# Designing a nanobody against a DUF2249 domain-containing protein

The target is a DUF2249 domain-containing protein from a Dehalococcoidia bacterium.

Target sequence: MTDAREVDLRGIDLSQLVAHAQLVIDAATAGEHLLVLADHQVVLTYLVPTAATNGLRCRFGPPDGGVWRVELSPRQKPASAEPDAGKE

The site combines a helical surface (Q41, L44, T45, V48, P49, A52), a short strand (R57, C58, R59) and loops carrying F60, P62 and R75. It offers both nonpolar patches and positive charges.

Starting nanobody sequence: QVQLVESGGGLVQAGGSLTLSCVASGRTFGVLTMGWFRQAPGKEREFVAAISWFVGIANYADSVKGRFTISRDDAKNTVYLQMNSLKPEETAVYYCAATNYVSDDLGEDDFDYWGQGTQVTVSS

The binder meets the site with all three of its binding loops: CDR1 lies against target F60 and P62, CDR2 against the helical surface, and CDR3 along the strand. Residues are numbered sequentially along each chain, not by an antibody scheme. The starting design is the current lead until a variant improves on it. Nothing here is measured in an assay; all structures and effects on binding are computed.

## The target strand and its neighbor F60

Trial 1. Would L to F at position 32, together with S to R at position 103, be expected to compromise the binder's hold on the target?

Prediction: Yes, probably severely. In the current lead, CDR1 residue L32 rests on target F60, while CDR3 residue S103 lies against target R57 and hydrogen-bonds to the backbone of target L56. The variant has no reliable modelled placement. Both new side chains are larger, so crowding is plausible, but the loss cannot be assigned to either edit alone.

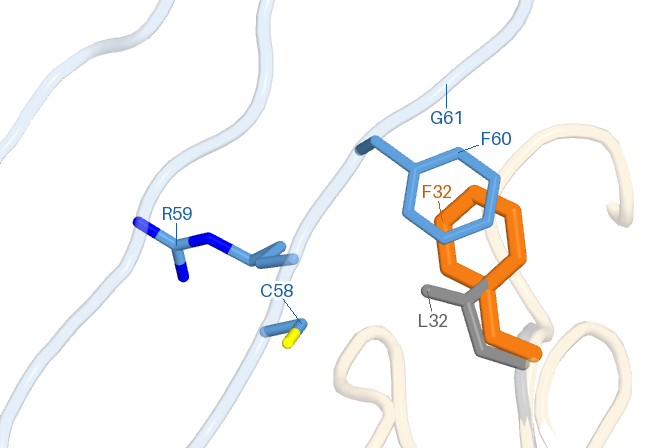
L to F at position 32, laid onto the earlier pose, with the old side chain gray, the new one orange, and target C58, R59, F60 and G61 blue. Throughout, dashed lines are the polar contacts of just the one model drawn; the description keeps to bonds found in a majority of the models.

Trial 2. Say we engineer N to S at position 100 and D to F at position 110 into CDR3. Gain, loss, or no real change in predicted binding?

Prediction: Loss. Binder N100 normally leans on target R59, and binder D110 forms a salt bridge with target R57. Phenylalanine cannot supply that charge pairing, which may contribute, although the edits come together and the variant's position on the target is uncertain.

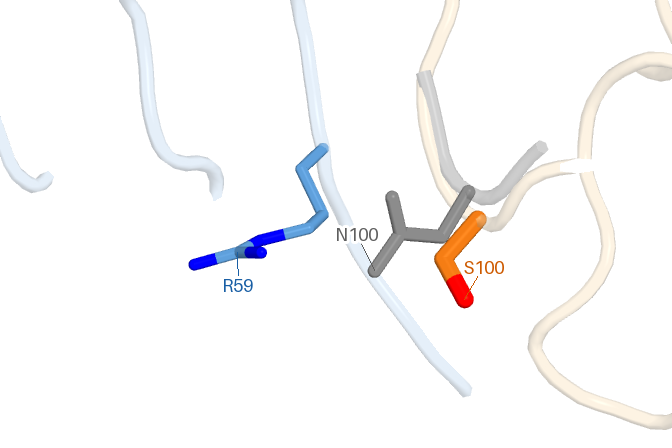
N to S at position 100, laid onto the earlier pose beside target R59.

## CDR2 at the helical surface

Trial 3. Is the variant with F to T at position 54 expected to keep, gain or lose binding?

Prediction: Likely to keep it. The ring of binder F54 sits against target Q41 and T45, whereas the small threonine makes no lasting contact. The ring therefore appears dispensable. A tie does not displace the current lead, so F54 stays.

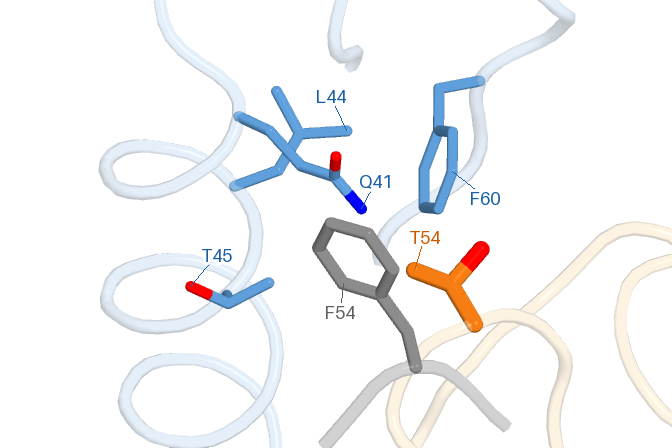
F to T at position 54, with target Q41, L44, T45 and F60.

## CDR3 along the strand arginines

Trial 4. I'm worried that N to R at position 100 might wreck binding. Should I be?

Prediction: No, it seems to leave binding alone. Asparagine lies against target R59, while arginine only grazes target C58 and R59. The added positive charge may be tolerated because it engages so little. The edit is not kept.

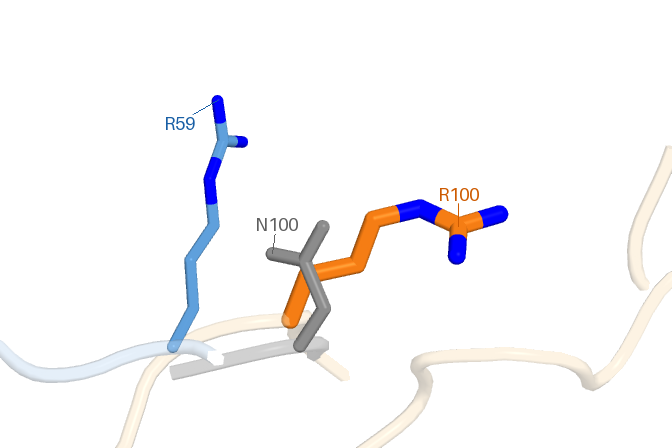
N to R at position 100, beside target R59.

Trial 5. Would Y to D at position 101 be expected to loosen the binder's grip?

Prediction: Yes, it would probably weaken. Binder Y101 nestles against target R57 and R59, and with aspartate no dependable bound arrangement emerges. An acid near two arginines looks attractive, but this position seems to need packing surface more than a complementary charge.

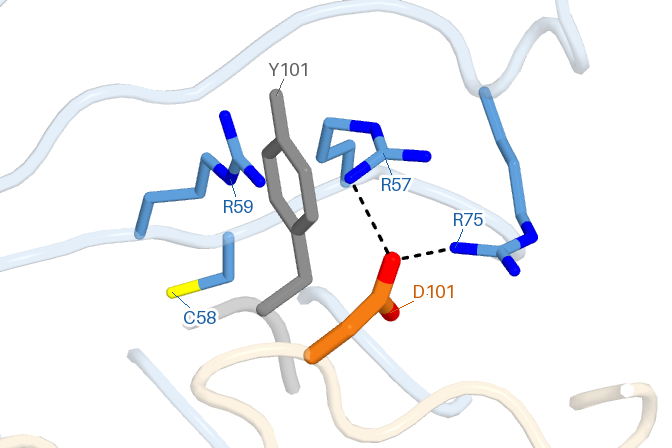
Y to D at position 101, with target R57, C58, R59 and R75.

Trial 6. Suppose we introduce N to T at position 100 and D to W at position 110. Does modelled binding rise, fall or hold steady?

Prediction: It falls. The edits replace the asparagine that touches target R59 and the aspartate that pairs with target R57, and the variant cannot be placed with confidence. As in trial 2, an aromatic ring may be a poor substitute for the charge, but neither edit is isolated.

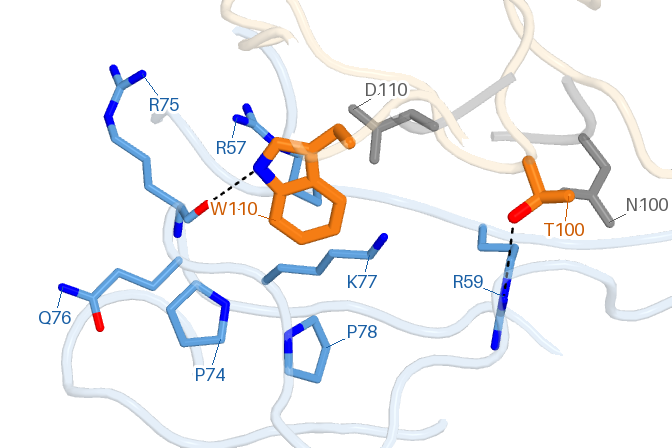
D to W at position 110 and N to T at position 100, with target R57, R59 and P74 through P78.

Trial 7. Could you tell me whether Y to I at position 101 is expected to preserve, improve or reduce binding?

Prediction: Likely to improve it. Where tyrosine touches target R57 and R59, isoleucine rests on R59, and neighboring binder N100 gains a hydrogen bond to that arginine. A compact hydrophobic side chain may preserve the packing that aspartate lacks while letting the loop settle more favorably. This variant becomes the current lead.

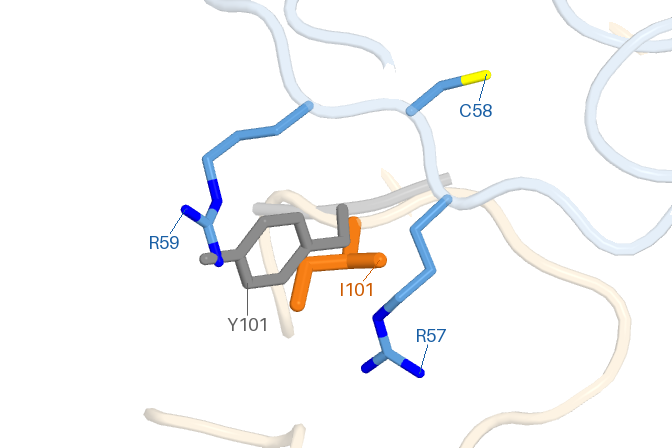
Y to I at position 101, with the old binder laid onto the new pose near target R57, C58 and R59.

Trial 8. Should I worry that N to Q at position 100 might spoil binding?

Prediction: Yes, binding is predicted to worsen. Glutamine retains both the packing and the hydrogen bond with target R59, but the binder shifts and its F54 loses touch with target Q41. The longer side chain may keep its local contacts at the expense of the fit elsewhere.

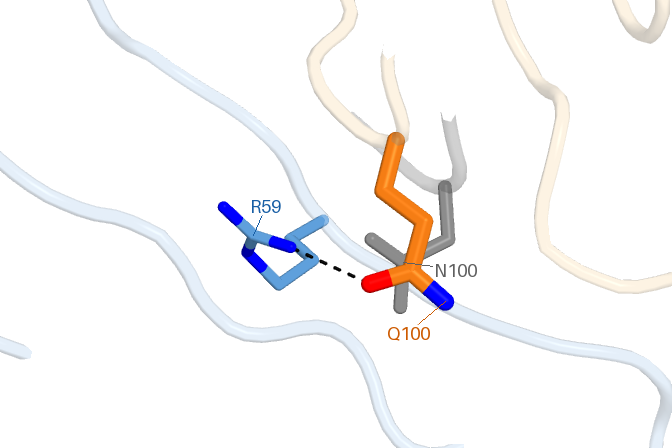
N to Q at position 100, beside target R59.

## The helical surface and its edge

Trial 9. Would F to Q at position 54 compromise the modelled hold on the target?

Prediction: Unlikely; the hold probably stays the same. In the current lead, F54 contacts target Q41, L44, T45 and F60, whereas glutamine merely brushes T45. Binder W53 picks up target F60, perhaps compensating, while binder I57 leaves target P49. The edit is not carried forward.

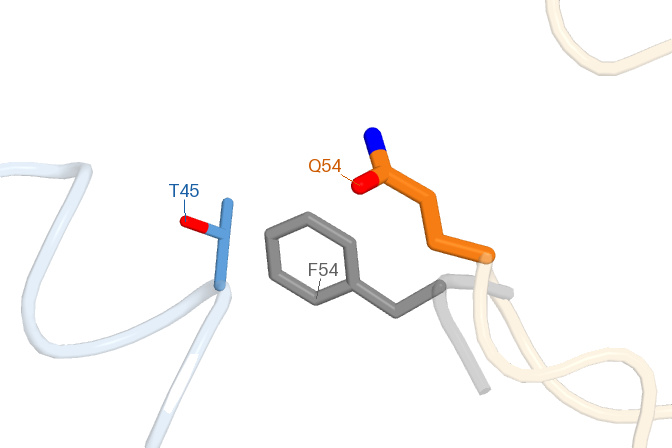
F to Q at position 54, with the old binder laid onto the new pose near target T45.

Trial 10. Say we put V to Y at position 102 into CDR3. Gain, loss, or no real change in computed binding?

Prediction: Loss. Tyrosine keeps valine's contact with target V48 and its backbone hydrogen bond with target C58, and also reaches target A52. Binder D105 and D112 gain salt bridges to target R57 and R59, respectively. However, binder F54 loses target Q41, and binder I57 loses target P49. The bulky ring may disturb how CDR2 sits, and new contacts need not mean a better fit.

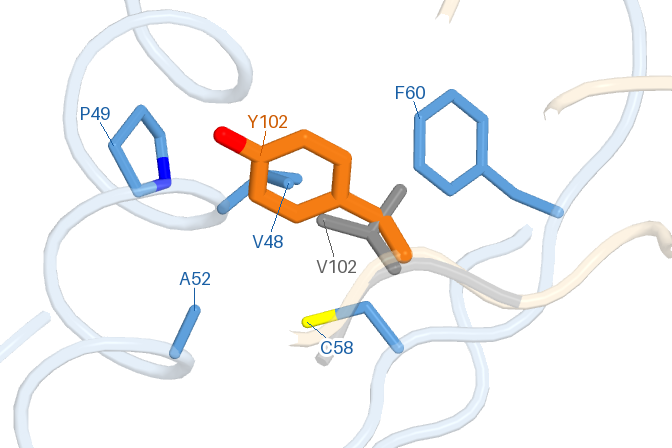
V to Y at position 102, with target V48, P49, A52, C58 and F60.

Trial 11. With D to W at position 104, is the binder expected to keep, gain or lose binding?

Prediction: Likely to lose binding. In the current lead, this CDR3 aspartate forms a salt bridge with target R75. Tryptophan lies against target A52 instead. The small alanine may offer too little surface to repay the lost charge pair, or the large ring may fit awkwardly.

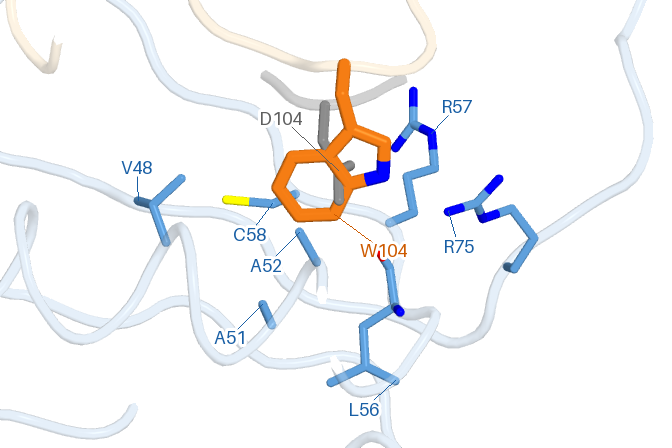
D to W at position 104, with the old binder laid onto the new pose near target V48, A52, L56 and R75.

## CDR1 beside target F60

Trial 12. I'm concerned that L to R at position 32 might ruin binding. Need I be?

Prediction: No, modelled binding is about the same. Arginine keeps leucine's contact with target F60 and adds a hydrogen bond to its backbone. Meanwhile, binder D104 trades its salt bridge with target R75 for contact with target T53 and hydrogen bonds to the backbone of target A52 and G55. These changes may offset one another, and L32 stays.

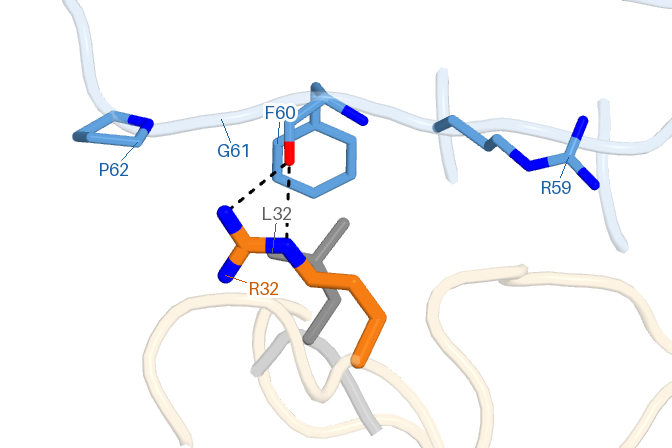
L to R at position 32, with target R59, F60, G61 and P62.

## CDR3 around target R57 and R75

Trial 13. Would D to Q at position 105 be expected to weaken the binder's hold?

Prediction: Unlikely; little should change. Glutamine gives up the salt bridge with target R75 but still lies against it, and its backbone hydrogen-bonds to target R57. Binder F54 exchanges target Q41 for V48, and binder I57 loses target P49. This salt bridge appears replaceable, but the current lead stands.

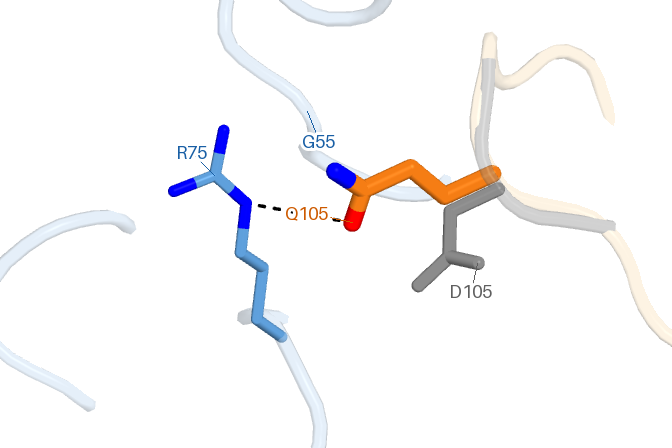
D to Q at position 105, with the old binder laid onto the new pose near target G55 and R75.

Trial 14. Suppose we build in S to Y at position 103. Is predicted binding stronger, weaker or unchanged?

Prediction: Much weaker. Serine tucks against target R57, and the tyrosine variant finds no convincing placement. There is probably little room here, an inference that also fits trial 1, where arginine occupies this position.

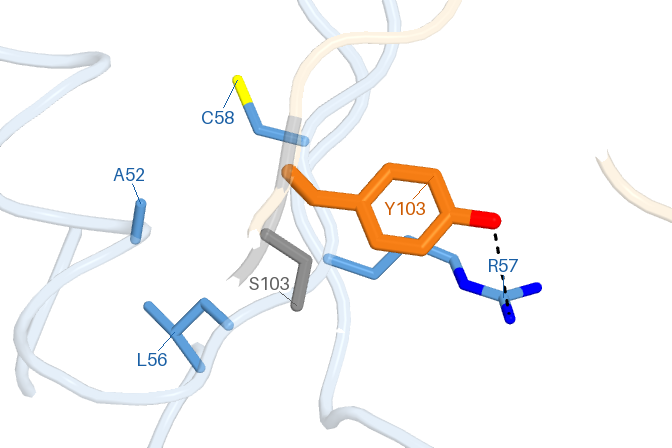
S to Y at position 103, with target A52, L56, R57 and C58.

Trial 15. May I ask whether the variant with D to H at position 110 is expected to keep, gain or lose binding?

Prediction: Likely to lose a great deal. Histidine lacks the negative charge that pairs binder D110 with target R57, and the modelled complex becomes unreliable. This single edit supports what trials 2 and 6 only suggest: the salt bridge probably anchors CDR3.

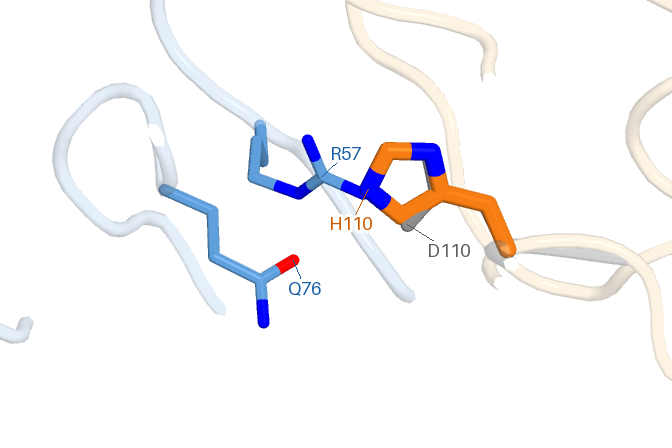
D to H at position 110, laid onto the earlier pose near target R57 and Q76.

Trial 16. I'm worried that D to L at position 104, with G to R at position 107, might wreck binding. Should I be?

Prediction: No, the pair is expected to enhance it. Leucine gives up the salt bridge with target R75 and settles on target A52. Glycine has no stable contact, while the new arginine skims target Q76 and A79. Leucine may suit the small nonpolar patch better than tryptophan does, but neither edit can take the credit alone. Both enter the current lead.

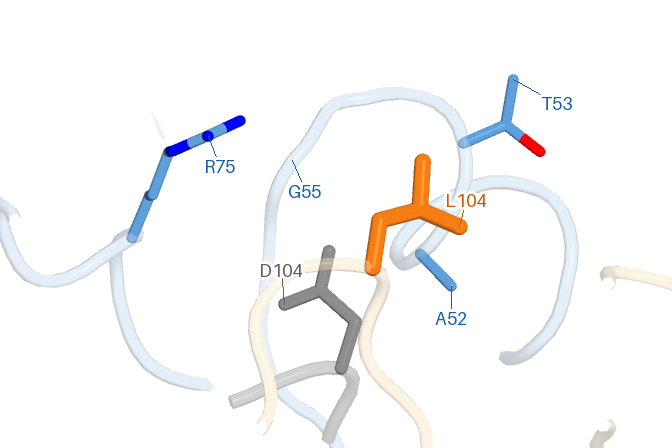
D to L at position 104, with target A52, T53, G55 and R75.

## CDR2 across the helical face

Trial 17. Would F to K at position 54 be expected to compromise the binder's hold?

Prediction: Unlikely; the hold would probably tighten. In the current lead, F54 covers target L44, T45, V48 and F60. Lysine lies against target P49 instead, and binder W53 takes over L44, T45 and V48. The gain may come from tryptophan filling that patch while lysine's carbon chain packs alongside. Removing the ring is probably insufficient, since threonine and glutamine bring no gain in earlier leads. The edit is kept.

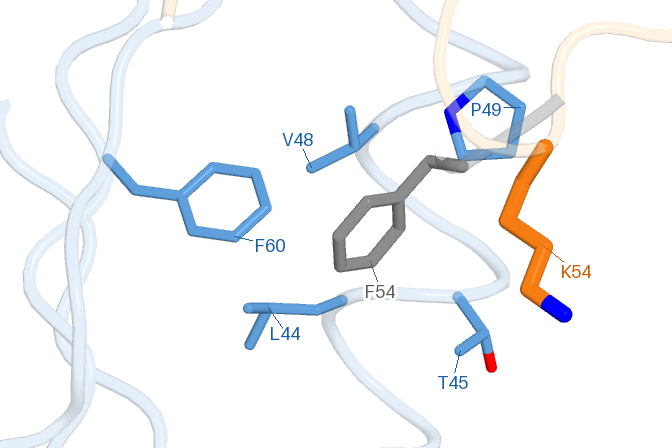
F to K at position 54, with target L44, T45, V48, P49 and F60.

## The whole interface

The best design carries F to K at position 54, Y to I at position 101, D to L at position 104 and G to R at position 107. It is predicted to bind far better than the start, with a confidently modelled interface.

Final sequence: QVQLVESGGGLVQAGGSLTLSCVASGRTFGVLTMGWFRQAPGKEREFVAAISWKVGIANYADSVKGRFTISRDDAKNTVYLQMNSLKPEETAVYYCAATNIVSLDLREDDFDYWGQGTQVTVSS

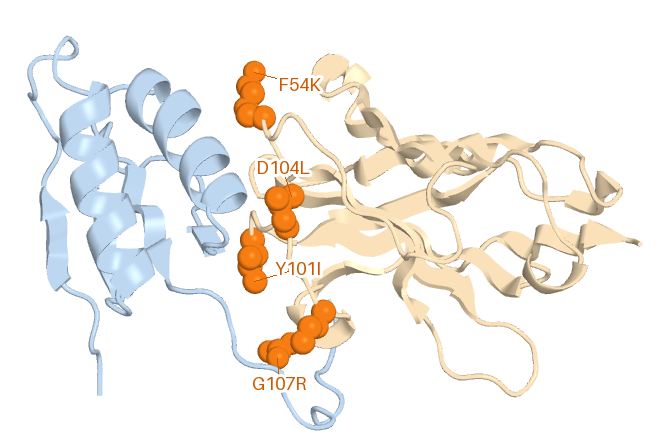
The final complex, with the target pale blue, the binder pale orange, and side chains that differ from the start as orange spheres.

Along the target strand, the predictions favor an acidic binder D110 paired with target R57, a small S103 beside that same arginine, and a compact hydrophobic I101 against target R57 and R59. Binder V102 suits target V48 while its backbone bonds to target C58, and asparagine is preferred to glutamine at position 100.

On the helical surface, they favor binder W53 covering target L44, T45 and V48, with binder K54 and V55 on target P49. Binder L104 on target A52 is favored jointly with R107, which in the final model hydrogen-bonds to the backbone of target K77. Binder F29 and L32 add nonpolar contact with target F60, though position 32 also accepts arginine.

The predictions argue against bulky side chains at positions 102 and 103, tryptophan at 104, aspartate at 101, and giving up the negative charge at 110.